# Shaping a minibinder around a histidine on a Persicobacter N-acetyltransferase

A histidine in a loop just before a helix marks this site on an N-acetyltransferase from Persicobacter. Nearby lie a hydrophobic patch and a strand of mixed charge.

The target sequence: MMEKRKIEQIHPVLCHRIRQQVMWPDQPLSFVQLDQDEEGIHHGYYTEDKLVGVLSWFFEDGKAQFRKFAVLPEFQSKGIGTELLTYGLDEMRRLSVKQVWCNARIEKSDFYTRFGLERTTERFQRKGKEYVIMRMNLT

The starting minibinder, 93 residues long: MEDLIEKLLKLSEDNDDIKVIPKEQGDKFFIFIQKGDIVLQMTIRKEDGKYNLSVRFENLDDFPNSVFDFEFNNLSEKDLEKILEKAIEVLLK

Folding the sequences together gives this model.
Amino acid sequence: MMEKRKIEQIHPVLCHRIRQQVMWPDQPLSFVQLDQDEEGIHHGYYTEDKLVGVLSWFFEDGKAQFRKFAVLPEFQSKGIGTELLTYGLDEMRRLSVKQVWCNARIEKSDFYTRFGLERTTERFQRKGKEYVIMRMNLT
Amino acid sequence: MEDLIEKLLKLSEDNDDIKVIPKEQGDKFFIFIQKGDIVLQMTIRKEDGKYNLSVRFENLDDFPNSVFDFEFNNLSEKDLEKILEKAIEVLLK
């Protein structure tokens, strides 16, 4: 069965809805808004004209950070995250971004190594959870 | 297209209900407009002297379902601007 699916750049207000539903369902929309959202690049994964996954990119000094990687629960574990990150990395290459990076939960960091991101020695804790900074050059 | 963007930004300044985000990213240009609960997303890509356009309407009351999307390929600049203006007219009604 062939499903209609498409990845597009989207208005940040749509990211806020997915971020809230997936990450902070008990918080208002303002809680999931980022100060840099208007200047960022936001990708949305559509299947059958339904927005089911999002990923956001923010830029500084030729580098791009991705954040707020979220897929609706009923659509998880279907390869959508892989497609979103692959698409986003291809877009960063087209925009001549030199390096991409993220703050990865330690227990989830193996997922990102499959795309070529490497763990650095930079680690930190936030709200009881441990993170490692991961980076990849896009030359 | 610069004249259209200026008109949209002026409209946004004059109306608290309308928010406009224009973006240029390499060979792609985006015009995102929110009016109340309706979001219009337009993606423009220049390719070989022609334009490809994607138009998507979202209704936040029916989220996460889209209202509809349309694609137009190999547009002249004149046809591109005509379709952009029509999509905006639909939004503003």

The binder lays five strands across the site, surrounding the target's His11, while a loop reaches toward target Leu14, Ile18 and Leu51. All structures and outcomes here are computed predictions, judged at the interface, and none is measured. Each mutant is made from the best design so far, called the parent.

## V39I and R56K

Binder Val39 rests on the target's His11, while binder Arg56 forms salt bridges with target Glu8 and Asp49 and lies against Tyr46. Predicted binding is essentially unchanged, so the parent stays. The isoleucine additionally reaches target Val13 and Leu14, and the lysine keeps Glu8 but loses Asp49. The effects may cancel, or both may be small.

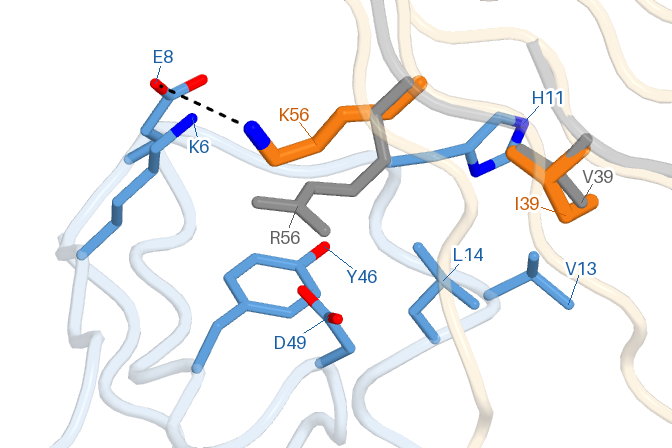
R56K and V39I, with old side chains gray and new ones orange, beside target Glu8, His11, Val13, Leu14, Tyr46 and Asp49 in blue. In every panel, a dashed line is a polar contact in that particular model; the text goes by what most predictions agree on, which may be fewer bonds.

## P64L and D69E

Binder Pro64 touches target Lys50 and shares a backbone hydrogen bond with Leu51, while binder Asp69 pairs with target Lys4. Together the substitutions are predicted to diminish binding and are dropped. The leucine loses the backbone bond, and the glutamate switches to target Lys6, still near the like-charged Glu8. Either a looser loop or the repositioned charge could be responsible.

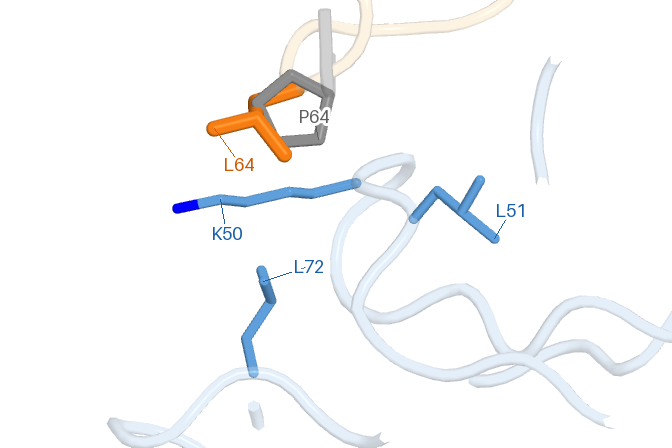
P64L beside target Lys50, Leu51 and Leu72.

## K23M and E58Q

Binder Lys23 hydrogen-bonds to the target backbone at Glu38 and Gly40, and binder Glu58 contacts target Leu14 and Tyr46. The mutant is expected to bind much like the parent, which remains. Methionine cannot make the lysine's bonds, suggesting they are dispensable here, while glutamine preserves the glutamate's contacts.

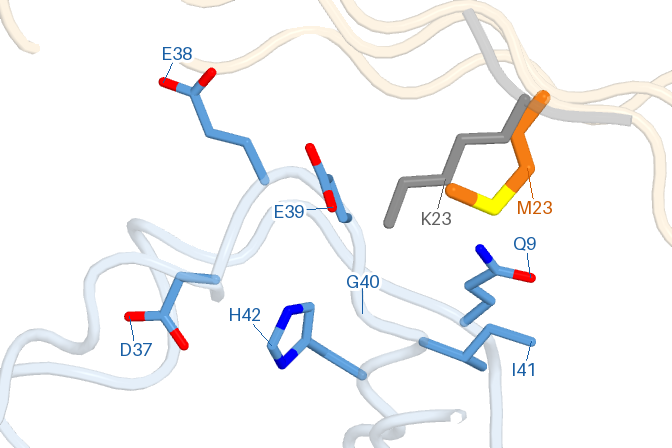
K23M near target Gln9, Glu38, Gly40 and Ile41.

## R56E and F63L

Binder Arg56 bridges target Glu8 and Asp49, and Phe63, in the binder's loop, sits among target Leu14, Arg17, Ile18 and Leu51. The predicted loss is large, and the pair is discarded. The mutant cannot be placed reliably, so its contacts are unknown. An acid facing two acids and a smaller hydrophobic anchor are both plausible causes.

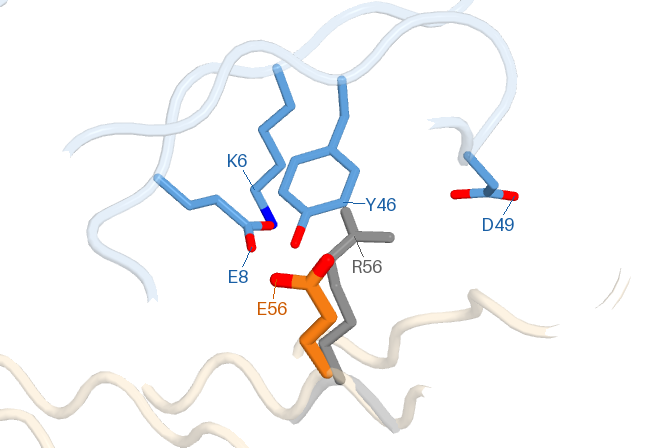
R56E, overlaid on the parent's pose, with target Lys6, Glu8, Tyr46 and Asp49.

## F63K

This time only the binder's Phe63 changes, removing its ring from the target's hydrophobic patch. The mutant is expected to be a weaker binder and is set aside. The lysine finds no stable partner, and binder Arg56 loses both salt bridges. A flexible, charged side chain probably cannot replace the ring's broad nonpolar contact.

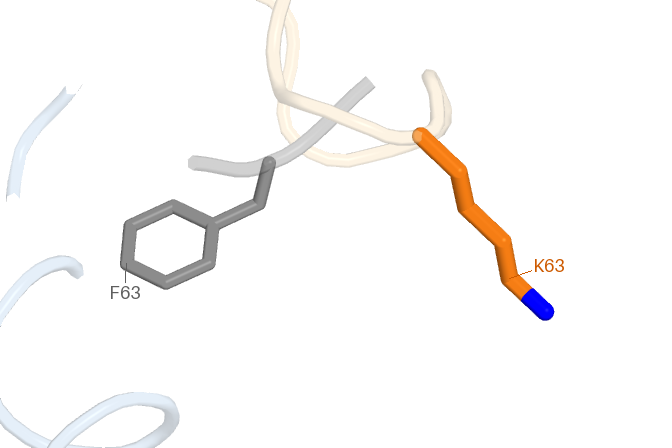
F63K, with the parent binder overlaid on the mutant's pose.

## Q25E and N65S

Binder Gln25 hydrogen-bonds to target Gln9 and leans on target Ile41, whereas binder Asn65 only grazes target Asp49 and Lys50. A predicted loss leaves the parent in place. The glutamate gives up both contacts and sits near target Glu91, while the serine stays peripheral. Repulsion is a reasonable suspect, though neither substitution is tested alone.

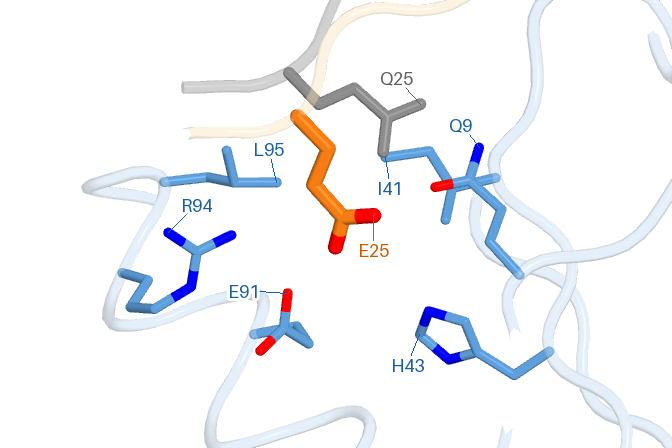
Q25E among target Gln9, Ile41, Glu91 and Arg94.

## Q25I and F63V

Branched hydrophobic residues replace binder Gln25, the partner of target Gln9, and binder Phe63, which covers the hydrophobic patch. The combination is predicted to diminish binding and is not kept. The isoleucine meets target Ile41 and Leu95 but offers no hydrogen bond, and the valine seems too short to do more than skim the patch.

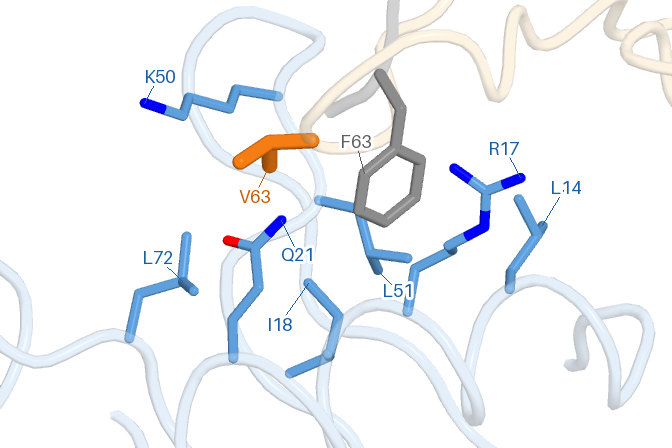
F63V facing target Leu14, Arg17, Ile18 and Leu51.

## E71R

Glu71, on the binder's fifth strand, forms a salt bridge with target Lys6. Reversing its charge leaves predicted binding about level, and the parent stands. The arginine now lies near a like charge, but binder Arg56 gains a bond to the backbone of target Gln9. That may compensate, or the original bridge may contribute little.

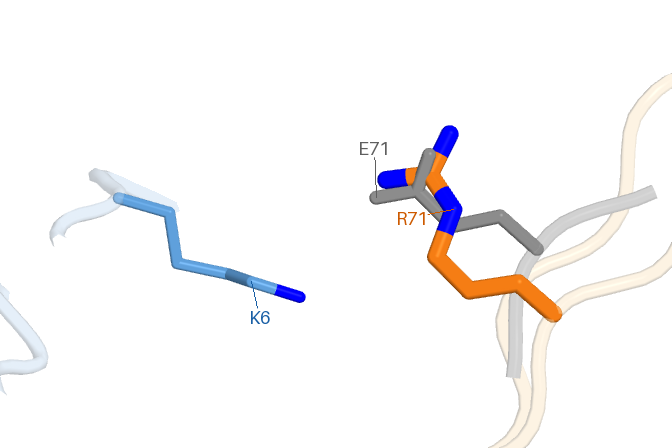
E71R next to target Lys6.

## F30Y

Phe30, on the binder's second strand, lies against target Gln9. Adding a hydroxyl brings a predicted loss, so phenylalanine stays. The tyrosine still touches Gln9, and although binder Arg56 loses its bridge to target Glu8, the local contacts offer no clear explanation.

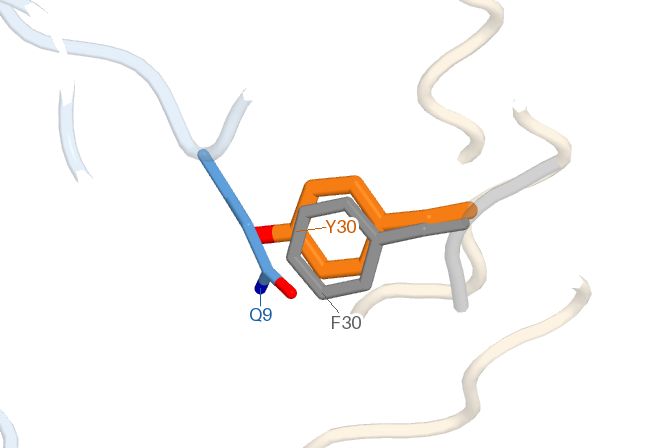
F30Y against target Gln9.

## F32Y

Binder Phe32 spans target Gln9, Ile10 and His11. Tyrosine makes no appreciable difference to modelled binding and is not adopted. Its ring contacts target His11 and Val13, suggesting that an aromatic residue has some freedom to shift around the histidine.

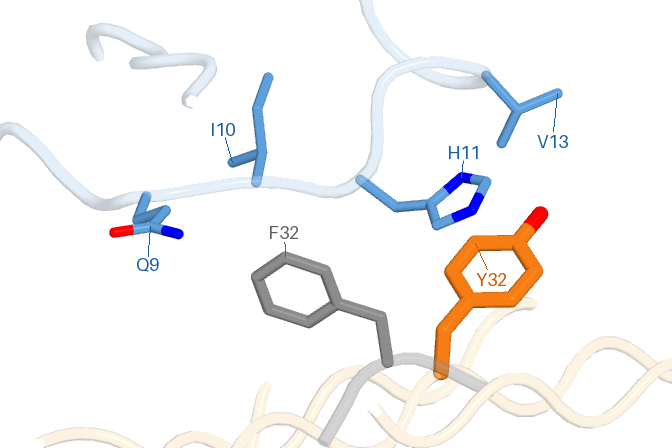
F32Y with target Gln9, Ile10, His11 and Val13.

## F30M

A flexible chain replaces the ring that binder Phe30 presents to target Gln9. The result is expected to be a weaker binder, and the parent is retained. Methionine still reaches Gln9, but the binder's first strand loses packing against target Pro12, Glu38 and Ile41. Since tyrosine also falls short, phenylalanine's exact shape may matter.

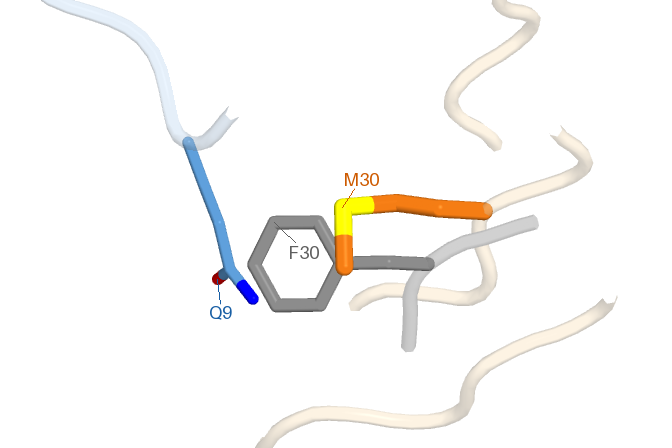
M30 from the F30M substitution, shown with the original ring and target Gln9.

## N65V

Asn65, in the binder's loop, merely brushes target Asp49 and Lys50. Predicted binding holds steady, and the parent continues. Valine is just as loosely engaged, so this side chain probably contributes little.

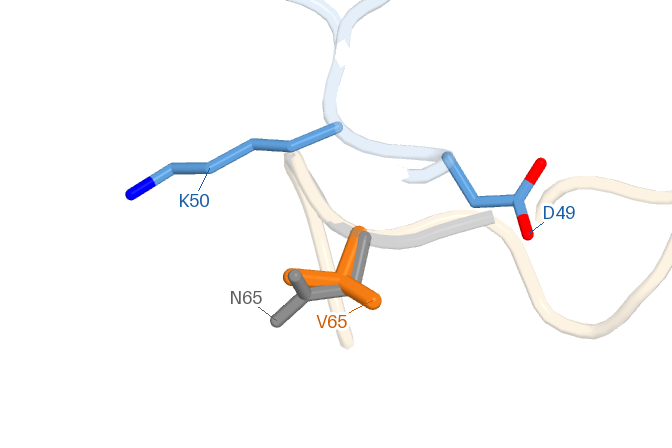
N65V near target Asp49 and Lys50.

## I21N and P64M

Binder Ile21 contacts target His11, Pro12 and Glu38, while binder Pro64 meets target Lys50 and Leu51. This pair is predicted to diminish binding and goes no further. The asparagine hardly reaches His11, and the methionine moves to target Leu72, losing the backbone bond to Leu51. Both proline replacements lose that bond, hinting that proline sets the loop's shape.

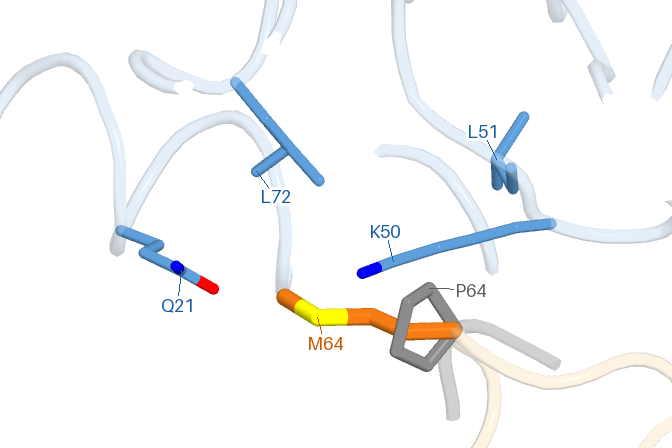
P64M among target Gln21, Lys50, Leu51 and Leu72.

## L60A

In the binder's loop, Leu60 touches target Val13, and its backbone hydrogen-bonds to target Arg17. Trimming it gives a predicted loss, so leucine remains. Alanine keeps Val13 but loses the bond, and binder Arg56 loses its salt bridges. The larger side chain may help seat this part of the binder.

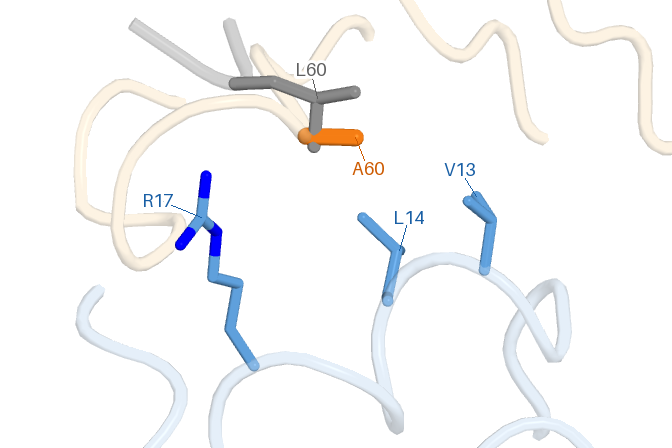
L60A beside target Val13, Leu14 and Arg17.

## Q41H and E71Y

Binder Gln41 touches target Ile10 and hydrogen-bonds to Tyr46 and the His11 backbone, while binder Glu71 pairs with target Lys6. Expected binding is about the same, and neither substitution is kept. The new histidine preserves the backbone bond and rests against His11, perhaps offsetting the lost Tyr46 bond. The new tyrosine makes no lasting contact.

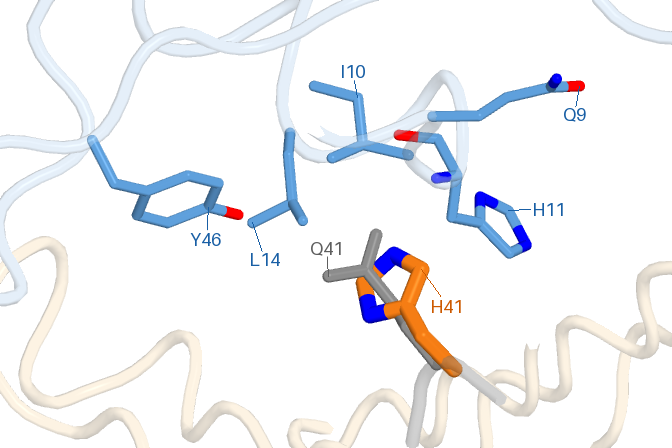
Q41H with target Ile10, His11 and Tyr46.

## D69Y

Binder Asp69 pairs with target Lys4 but also lies near the target's acidic Glu8 and Asp49. Tyrosine is predicted to boost binding, and this mutant becomes the parent. Its ring lies against target Lys6. Relief of repulsion, together with new packing, probably outweighs the lost salt bridge, whereas the earlier glutamate retains the negative charge.

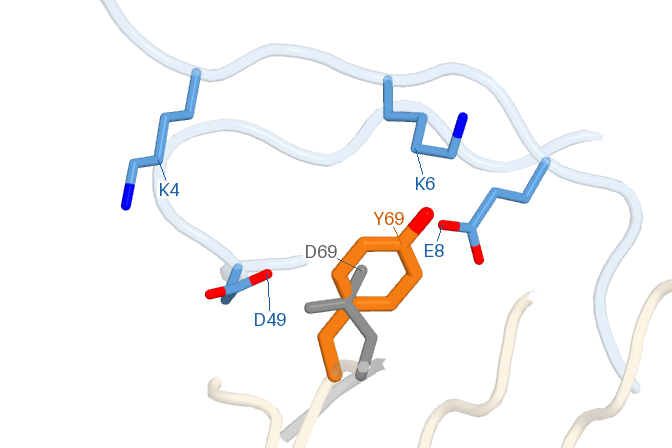
D69Y among target Lys4, Lys6, Glu8 and Asp49.

## I21L and E58T

In the new parent, Ile21 touches target His11 and Pro12, while binder Glu58 touches target Leu14 and hydrogen-bonds to Tyr46. The pair yields a predicted gain and is carried forward with D69Y. The leucine adds contact with target Glu38, and the threonine scarcely reaches Leu14. Better packing or removal of an acid beside a hydrophobic surface could explain the gain, but the two cannot be separated.

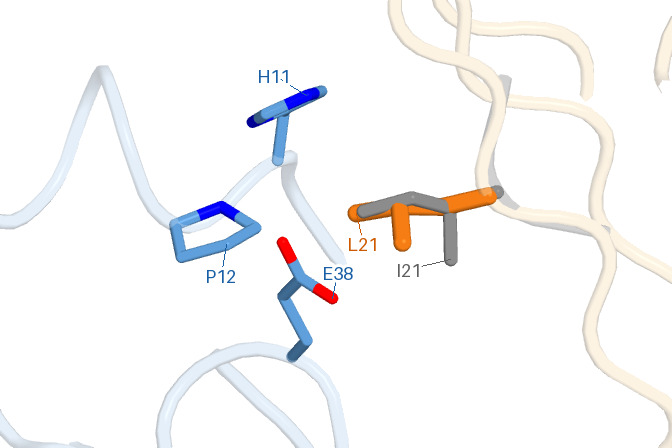
I21L against target His11, Pro12 and Glu38.

## Q34V

Gln34, on the binder's second strand, contacts target Val13 in the current parent. The valine mutant is expected to be a stronger binder and takes over. It settles against target His11, although binder Val39 leaves that histidine and binder Leu21 loses target Pro12 and Glu38. Valine's compact nonpolar shape and preference for strands may both help.

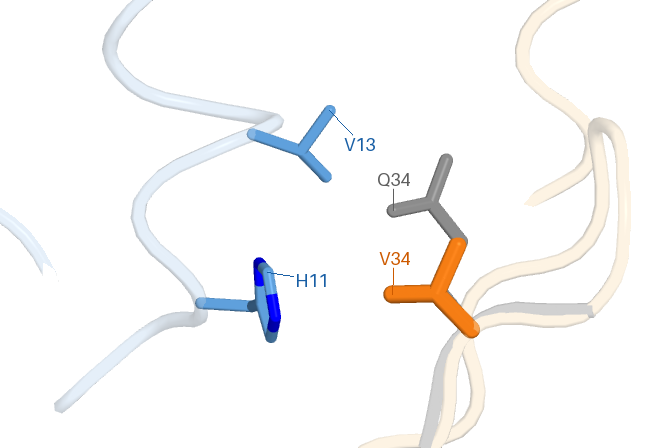
Q34V beside target His11 and Val13.

## What this target wants from a binder

The best design carries I21L, Q34V, E58T and D69Y, with a confidently modelled interface and a large predicted gain over the start.

Its sequence: MEDLIEKLLKLSEDNDDIKVLPKEQGDKFFIFIVKGDIVLQMTIRKEDGKYNLSVRFTNLDDFPNSVFYFEFNNLSEKDLEKILEKAIEVLLK

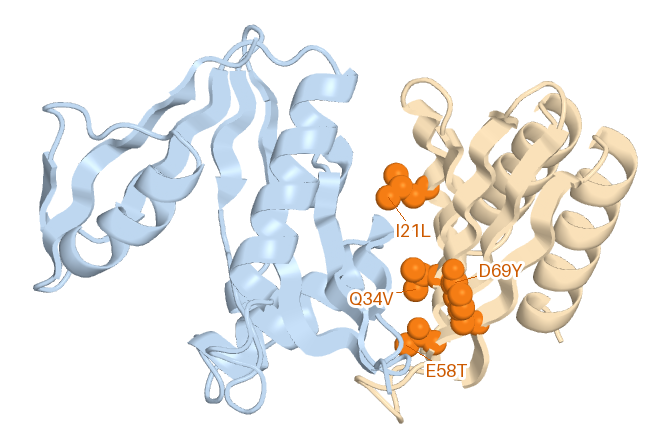
The final complex, with the target pale blue, the binder pale orange and side chains that differ from the start as orange spheres.

The predictions favor nonpolar side chains around target His11, supplied here by binder Leu21, Phe32 and Val34, with a polar residue at binder position 41 bonding to the histidine's backbone. Beside target Gln9, they favor keeping binder Gln25 and Phe30. At the hydrophobic patch, they favor a large ring at binder position 63, supported by Leu60 and Pro64 in the same loop. Facing target Lys6, Glu8 and Asp49, the preferred arrangement is a positive residue at binder position 56 and an uncharged aromatic at 69.

Binder positions 65 and 71 appear tolerant, and a small threonine suffices at 58. The clearest things to avoid are lysine at 63, alanine at 60, and tyrosine or methionine at 30. Acids at 25 or 56, asparagine at 21, smaller hydrophobic residues at 63 and replacement of Pro64 also accompany predicted losses, though only as members of pairs.